The target is a plasmid stabilization protein from Sphingomonadales. Its site combines an N-terminal strand, the loops flanking it and neighbouring helical surfaces. The binder is a nanobody (VHH).

Target sequence: MGYRIVVTPEARDQLDAIYDYIAYAATPDIARQFTDGIVDRLAMLTDYPRTGSPRHDLRPGLRTLAYRRRVTIAFMVEEAAVVVIGFYYGGQDFETMLRDEQS

Starting nanobody: EVQLVESGGGLVQPGGSLRLSCAASGRPFIVNKMAWYRQAPGKGRELVAGISRSGGTDYADSVKGRFTISRDNAKNTLYLQMNSLRPEDTAVYYCAAKLFDVDDSGNWTLQPYEYWGQGTLVTVSS

This is the structural model for those sequences.
């Protein structure tokens, strides 16, 4: 029995921003392939929800997973769902962004 | 609701070719993985070919070199080009997909199960 994957609107916006950055820095085709690969990686969470690294130091229940050493996928594992709360491209200070209520 | 509709099946002679299509439509969604399965009379359903959103493909050994899976992410359409068809390829062919549904709040939601089409019949007979 697998987990449902939920991607929040904020995470969706962050993925769109990653697309825009790569499309500007390289090409739309490269951006599409890269972000499509991220979407492919999300599907693994249905069967492997506790992959990546626990980051309770940033936020209770938080886990992170790297994609191609360029993107940090931030997510939380709930009873029957994995909730993806953010995508952070390499140069972003994702730790500060995720810690704000706990800091 | 999201629907998958297959087309392109039919009767063809051995050695012939067919191209199957599968269109995904309905409420807003993002297609993740898509695949073609087939089920011959009296047999179980088997994977024919799969394709990830980023374009990675895999094929059953029985169809490698003869069938080509492809997709158009902008049109949410899956294709199967079937060449050098054999009587053993006779089956109902099903399109299957994992989809992110988009809900009223703007969440993408991926269920742990696949959505399925109704199937299209391919008959290879002399």

Numbering is sequential along each chain and follows no antibody scheme. At the start, the binder's CDR3 runs along target strand R4–V7, while CDR2 meets the target helix bearing D36, V39 and D40. All structures and outcomes here come from computation, not measurement. Each trial modifies the best design so far, called the reference, and is compared with it.

## Trial 1: R53K/G106N/P112A

R53K/G106N/P112A is predicted to be very harmful. In the reference, binder R53 forms a salt bridge with target D36, the G106 backbone hydrogen-bonds to target R12, and P112 rests on target G2 and Y3. Lysine keeps the charge but changes its geometry, and the other replacements alter backbone flexibility. The variant cannot be placed reliably, and no single cause is isolated.

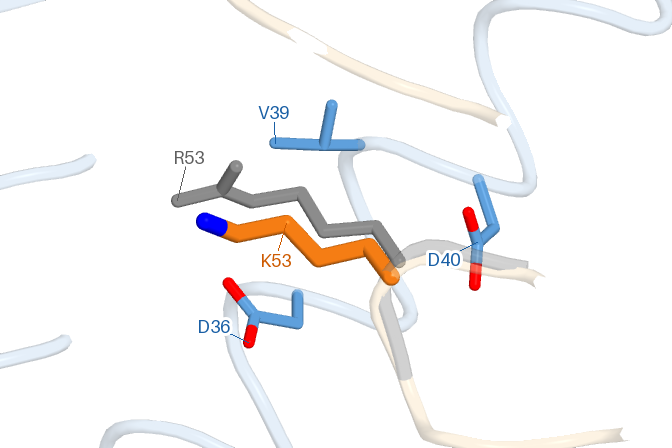
R53K, laid onto the earlier pose near target D36, V39 and D40, with the old side chain gray, the new one orange and target residues blue. These views use one predicted model apiece and draw its polar contacts as dashes; the discussion ignores those that don't recur across predictions.

## Trial 2: N32R/G106K/L110W

With N32R/G106K/L110W, the modelled interaction gets much weaker. Binder N32 originally bonds to the backbone of target V39, G106 bonds to target R12, and L110 fits against target I5, A43 and T46. All three replacements add bulk, so crowding is plausible, but there is no dependable structure to confirm it.

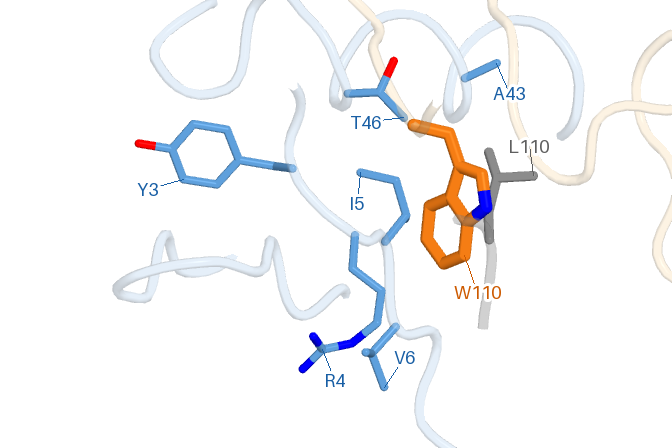
L110W, superimposed on the earlier pose near target I5, A43 and T46.

## Trial 3: S52T/S105Y

S52T/S105Y is predicted to be harmless but brings no gain, so the reference stands. Threonine retains a hydroxyl and the hydrogen bond to target D40. Binder residue 105 only grazes target P9, whether serine or tyrosine.

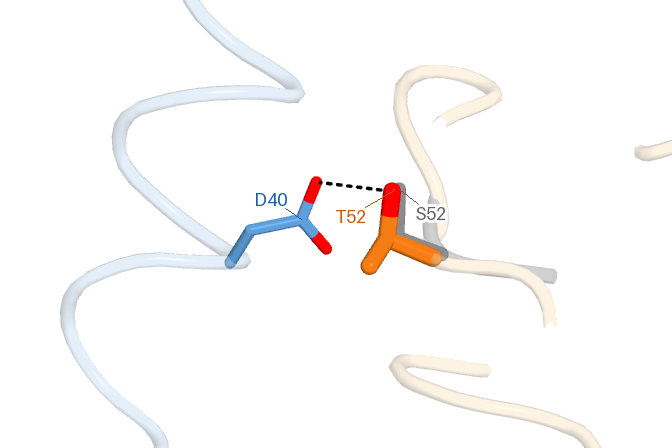
S52T beside target D40.

## Trial 4: V102K/L110D

V102K/L110D is strongly disfavored by the calculation. Binder V102 only brushes target R12, whereas L110 supplies nonpolar packing and a backbone hydrogen bond with target I5. Burying aspartate there would probably be costly, although the variant has no reliable pose and V102K may contribute.

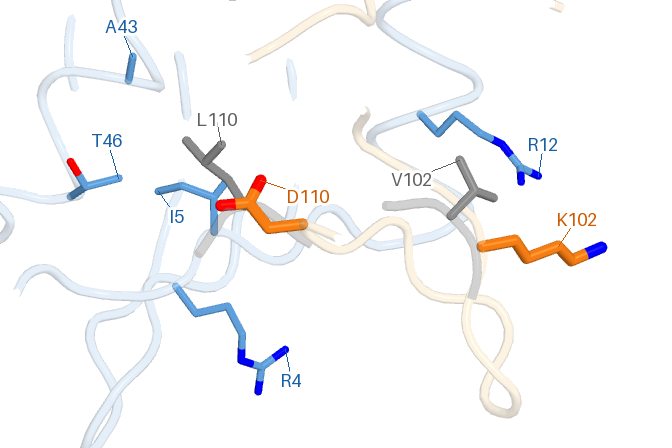
L110D and V102K with target R4, I5, R12, A43 and T46.

## Trial 5: N32A

N32A is superior by the score and becomes the reference. The hydrogen bond to the backbone of target V39 disappears, leaving alanine in light contact with target V39 and A43. That bond may not have repaid the cost of stripping water from asparagine, while a methyl group suits these nonpolar neighbours.

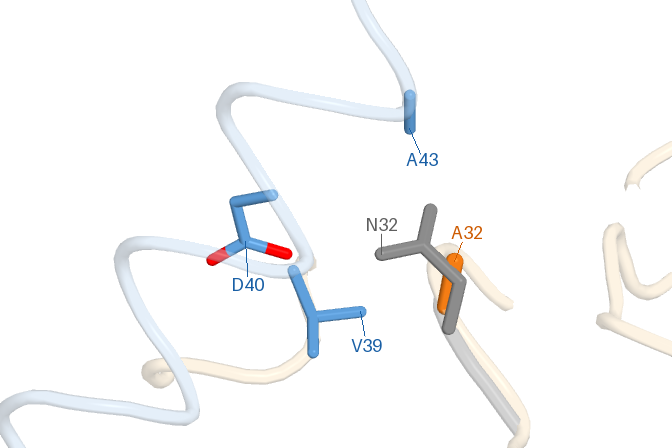
N32A near target V39, D40 and A43.

## Trial 6: N107H/L110V/P112W

N107H/L110V/P112W makes the modelled interaction far weaker. In the reference, binder N107 lies against target V6, L110 against target I5, A43 and T46, and P112 against target G2 through R4. Valine shortens one side chain while the others become larger rings, possibly spoiling the fit along the strand. No trustworthy complex emerges, and the effects cannot be separated.

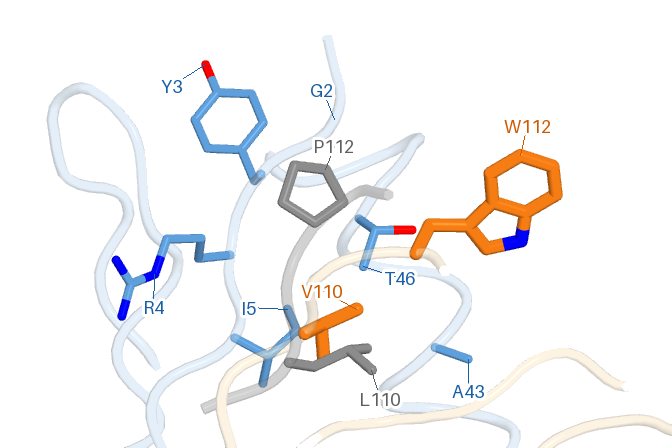
L110V and P112W with target G2–I5, A43 and T46.

## Trial 7: S52T/L99I/W108Y

S52T/L99I/W108Y is predicted to be helpful, and all three replacements are carried forward. Binder Y108 keeps the backbone bond with target V7 and the packing against target R12. It gives up tryptophan's packing against that valine but adds a hydrogen bond to the arginine, a suitable partner for a polar aromatic. Binder T52 now makes only marginal contact with target D40, and residue 99 has no lasting contact in either form. The new bond could explain the gain, but W108Y is not tested alone.

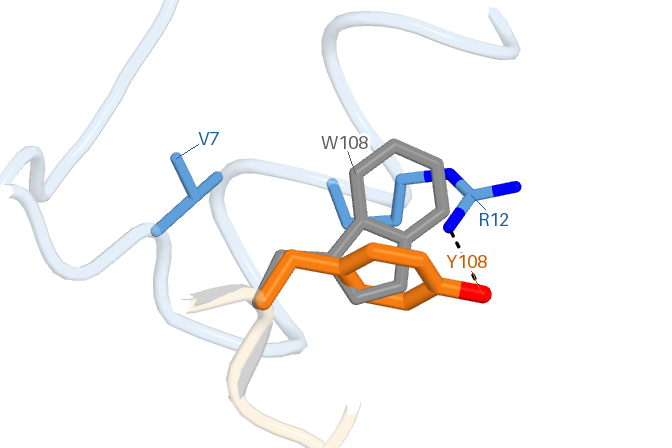
W108Y beside target V7 and R12.

## Trial 8: T109V

T109V is about level with the reference by the score and is not kept. Exchanging a hydroxyl for a methyl preserves the branched shape and moves the contact from target R4 to V6, apparently an even trade.

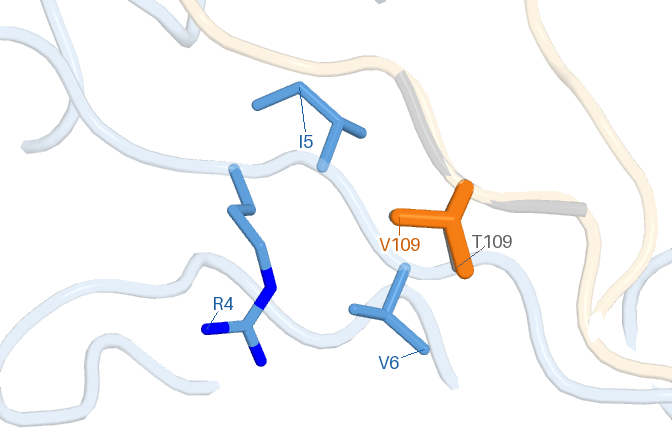
T109V alongside target R4, I5 and V6.

## Trial 9: S54T/S105P/Y108R

S54T/S105P/Y108R is far inferior by the score. In the reference, binder S54 hydrogen-bonds to target D40, S105 skims target P9, and Y108 engages target R12. The new arginine could repel the target's, proline could distort the loop, and threonine could crowd the helix. The variant's placement is too uncertain to distinguish these possibilities.

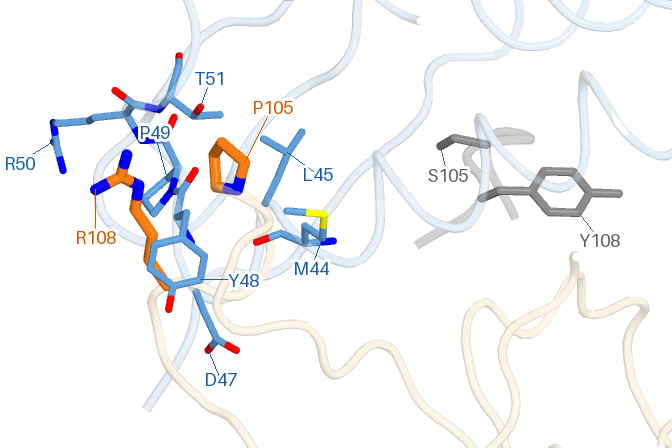
Y108R and S105P, laid onto the earlier pose, with target M44, L45 and D47–T51.

## Trial 10: K33S/V102P/T109V

After K33S/V102P/T109V, the modelled interaction is essentially unchanged, and the reference is retained. Binder positions 33 and 102 lack persistent target contacts before and after. V109 reaches target V6 as well as R4, without evident benefit.

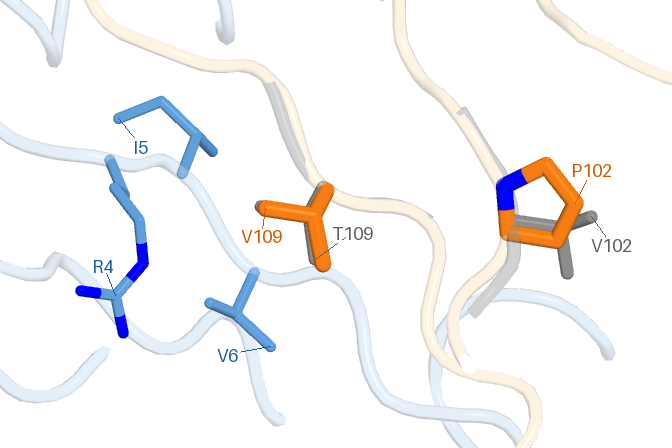
T109V and V102P with target R4, I5 and V6.

## Trial 11: R53Y

R53Y is predicted to be severely harmful. Binder R53 lies across target D36 and V39, pairs its charge with the former, and bonds through its backbone to target D40. Tyrosine cannot form the salt bridge, and no credible binding pose is found. This single replacement suggests that the acidic patch needs arginine's charge, its flexible reach, or both.

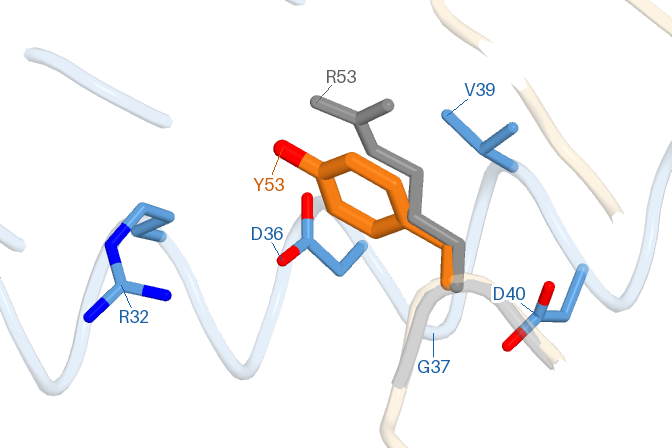
R53Y, superimposed on the earlier pose near target D36, V39 and D40.

## Trial 12: D101E/V102L

D101E/V102L is favored by the calculation and joins the reference. Neither binder position touches the target consistently, before or after, and binder L110 loses its contact with target T46. The contacts do not explain the gain, although an effect on CDR3 conformation is possible.

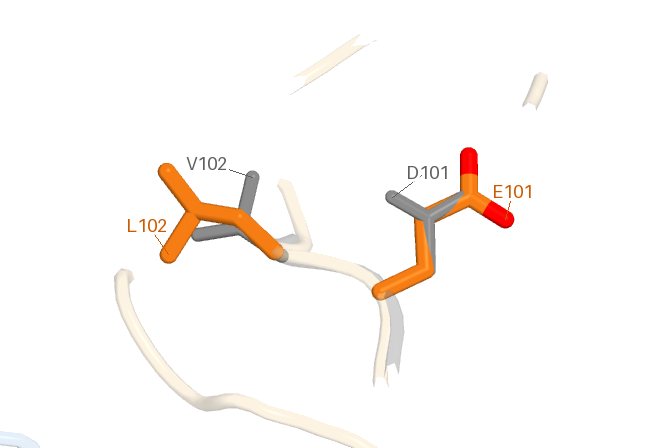
V102L and D101E, with no target residue close enough to draw.

## Trial 13: N107L

With N107L, the modelled interaction becomes much weaker. Asparagine sits against target V6, but leucine, despite being more hydrophobic, holds no stable contact. Elsewhere, binder K98 gains a hydrogen bond to target T46, suggesting a shifted pose. The polar amide may help maintain the loop shape that fits the strand.

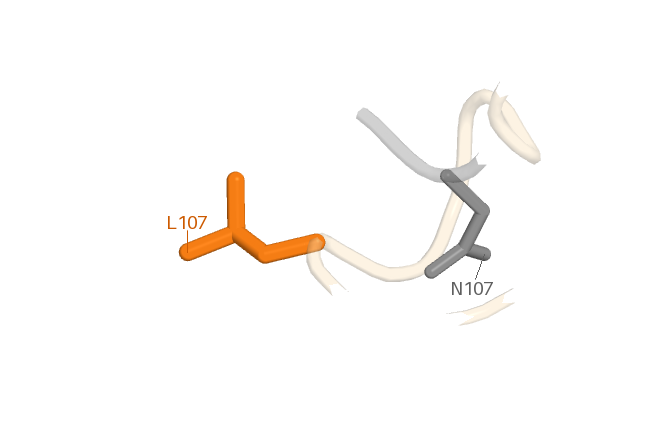
N107L, with the old binder laid onto the new pose and no target residue near enough to draw.

## Trial 14: G56R

G56R is neither favored nor disfavored by the calculation and is not adopted. Neither residue engages the target steadily, so the added bulk and charge probably face solvent.

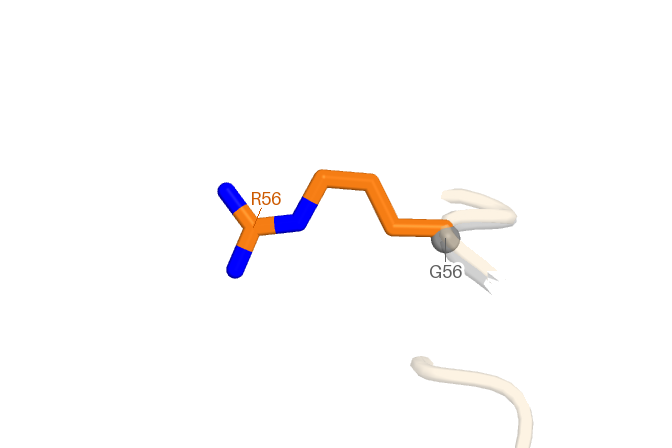
G56R, with no target residue within drawing range.

## Trial 15: D104S

D104S is predicted to be harmless, with no advantage over the reference, which stays. Aspartate and serine both lack a sustained target contact, consistent with this charge being dispensable.

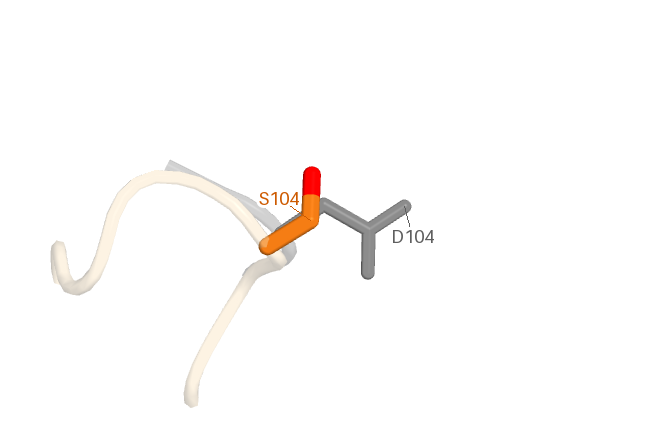
D104S, with no target residue close enough to show.

## Trial 16: T52I/S54G

T52I/S54G is heavily disfavored by the calculation. Binder I52 presses a nonpolar side chain against target D40. G54 keeps the backbone bond to that aspartate but loses serine's side-chain bond and its contact with target D36. Packing also disappears between binder I30 and target V39, and between binder F100 and target L42. A carboxylate left with poorer polar surroundings may explain the result, and either replacement could contribute.

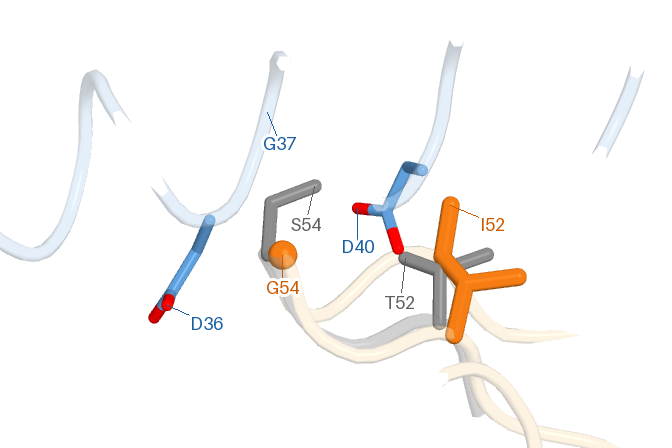
S54G and T52I near target D36, G37 and D40.

## Trial 17: D58N/D104S/T109V

D58N/D104S/T109V leaves the modelled interaction about the same and is not carried forward. Binder positions 58 and 104 remain without stable contacts, while residue 109 again trades target R4 for V6. The backbone of binder G106 regains a hydrogen bond to target R12, with no net benefit.

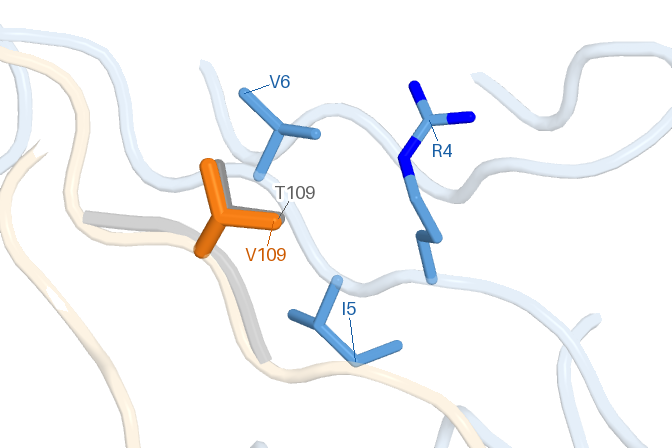
T109V next to target R4, I5 and V6.

## Trial 18: L110E

L110E is greatly inferior by the score. In the reference, leucine pairs its backbone with target I5 and nestles against target I5 and A43. The glutamate variant yields no reliable complex, plausibly because charge is poorly tolerated on this nonpolar patch. The earlier tryptophan, aspartate and valine variants fit a need for both hydrophobicity and leucine's shape, though each carries other replacements.

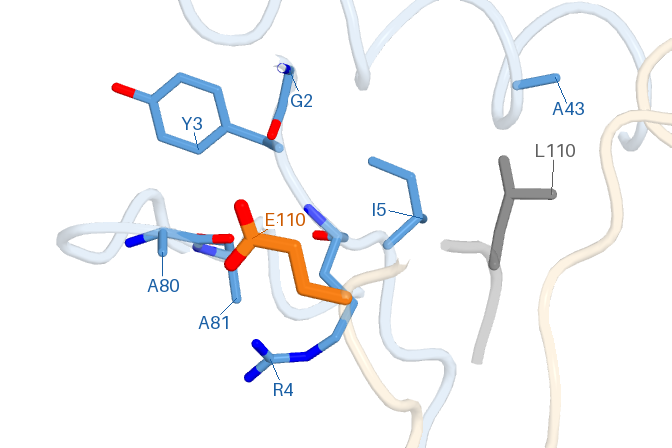
L110E, laid onto the earlier pose near target Y3, R4, I5 and A43.

## The resulting design and the target's preferences

The best design is the reference from trial 12, carrying N32A/S52T/L99I/D101E/V102L/W108Y. It is far superior to the start by the score, and its interface is predicted with confidence.

Final nanobody: EVQLVESGGGLVQPGGSLRLSCAASGRPFIVAKMAWYRQAPGKGRELVAGITRSGGTDYADSVKGRFTISRDNAKNTLYLQMNSLRPEDTAVYYCAAKIFELDDSGNYTLQPYEYWGQGTLVTVSS

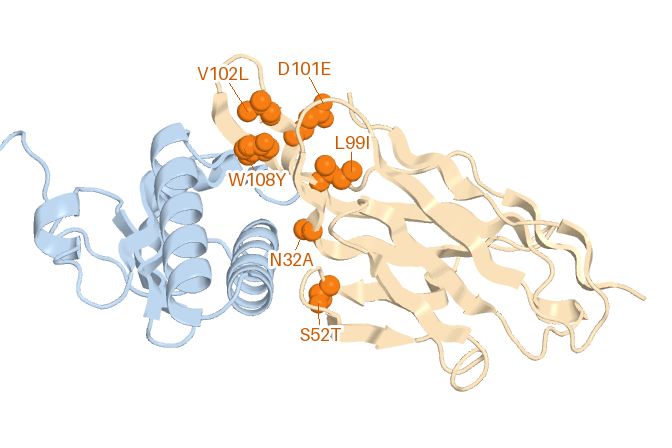
The whole final complex, with the target pale blue, the binder pale orange and side chains that differ from the start as orange spheres.

Along the target strand, the predictions favor a CDR3 that pairs backbone to backbone, binder Y108 with target V7 and binder L110 with target I5. Leucine suits position 110, an aromatic able to hydrogen-bond to target R12 appears to suit 108, and asparagine is preferred to leucine at 107. Binder F100, never varied, covers the nonpolar target residues I5, V7, V39 and L42, while binder Q111 and P112 contact the target's N-terminal segment. Position 109 accepts threonine or valine.

At the target helix, the predictions favor binder R53 opposite target D36, small hydroxyl-bearing residues at 52 and 54 near target D40, and alanine over asparagine at 32. Binder positions 56, 58 and 104 tolerate the charge changes tried. The clearest replacements to avoid are an acid at 110, tyrosine at 53 and leucine at 107, along with removing both hydroxyls at 52 and 54.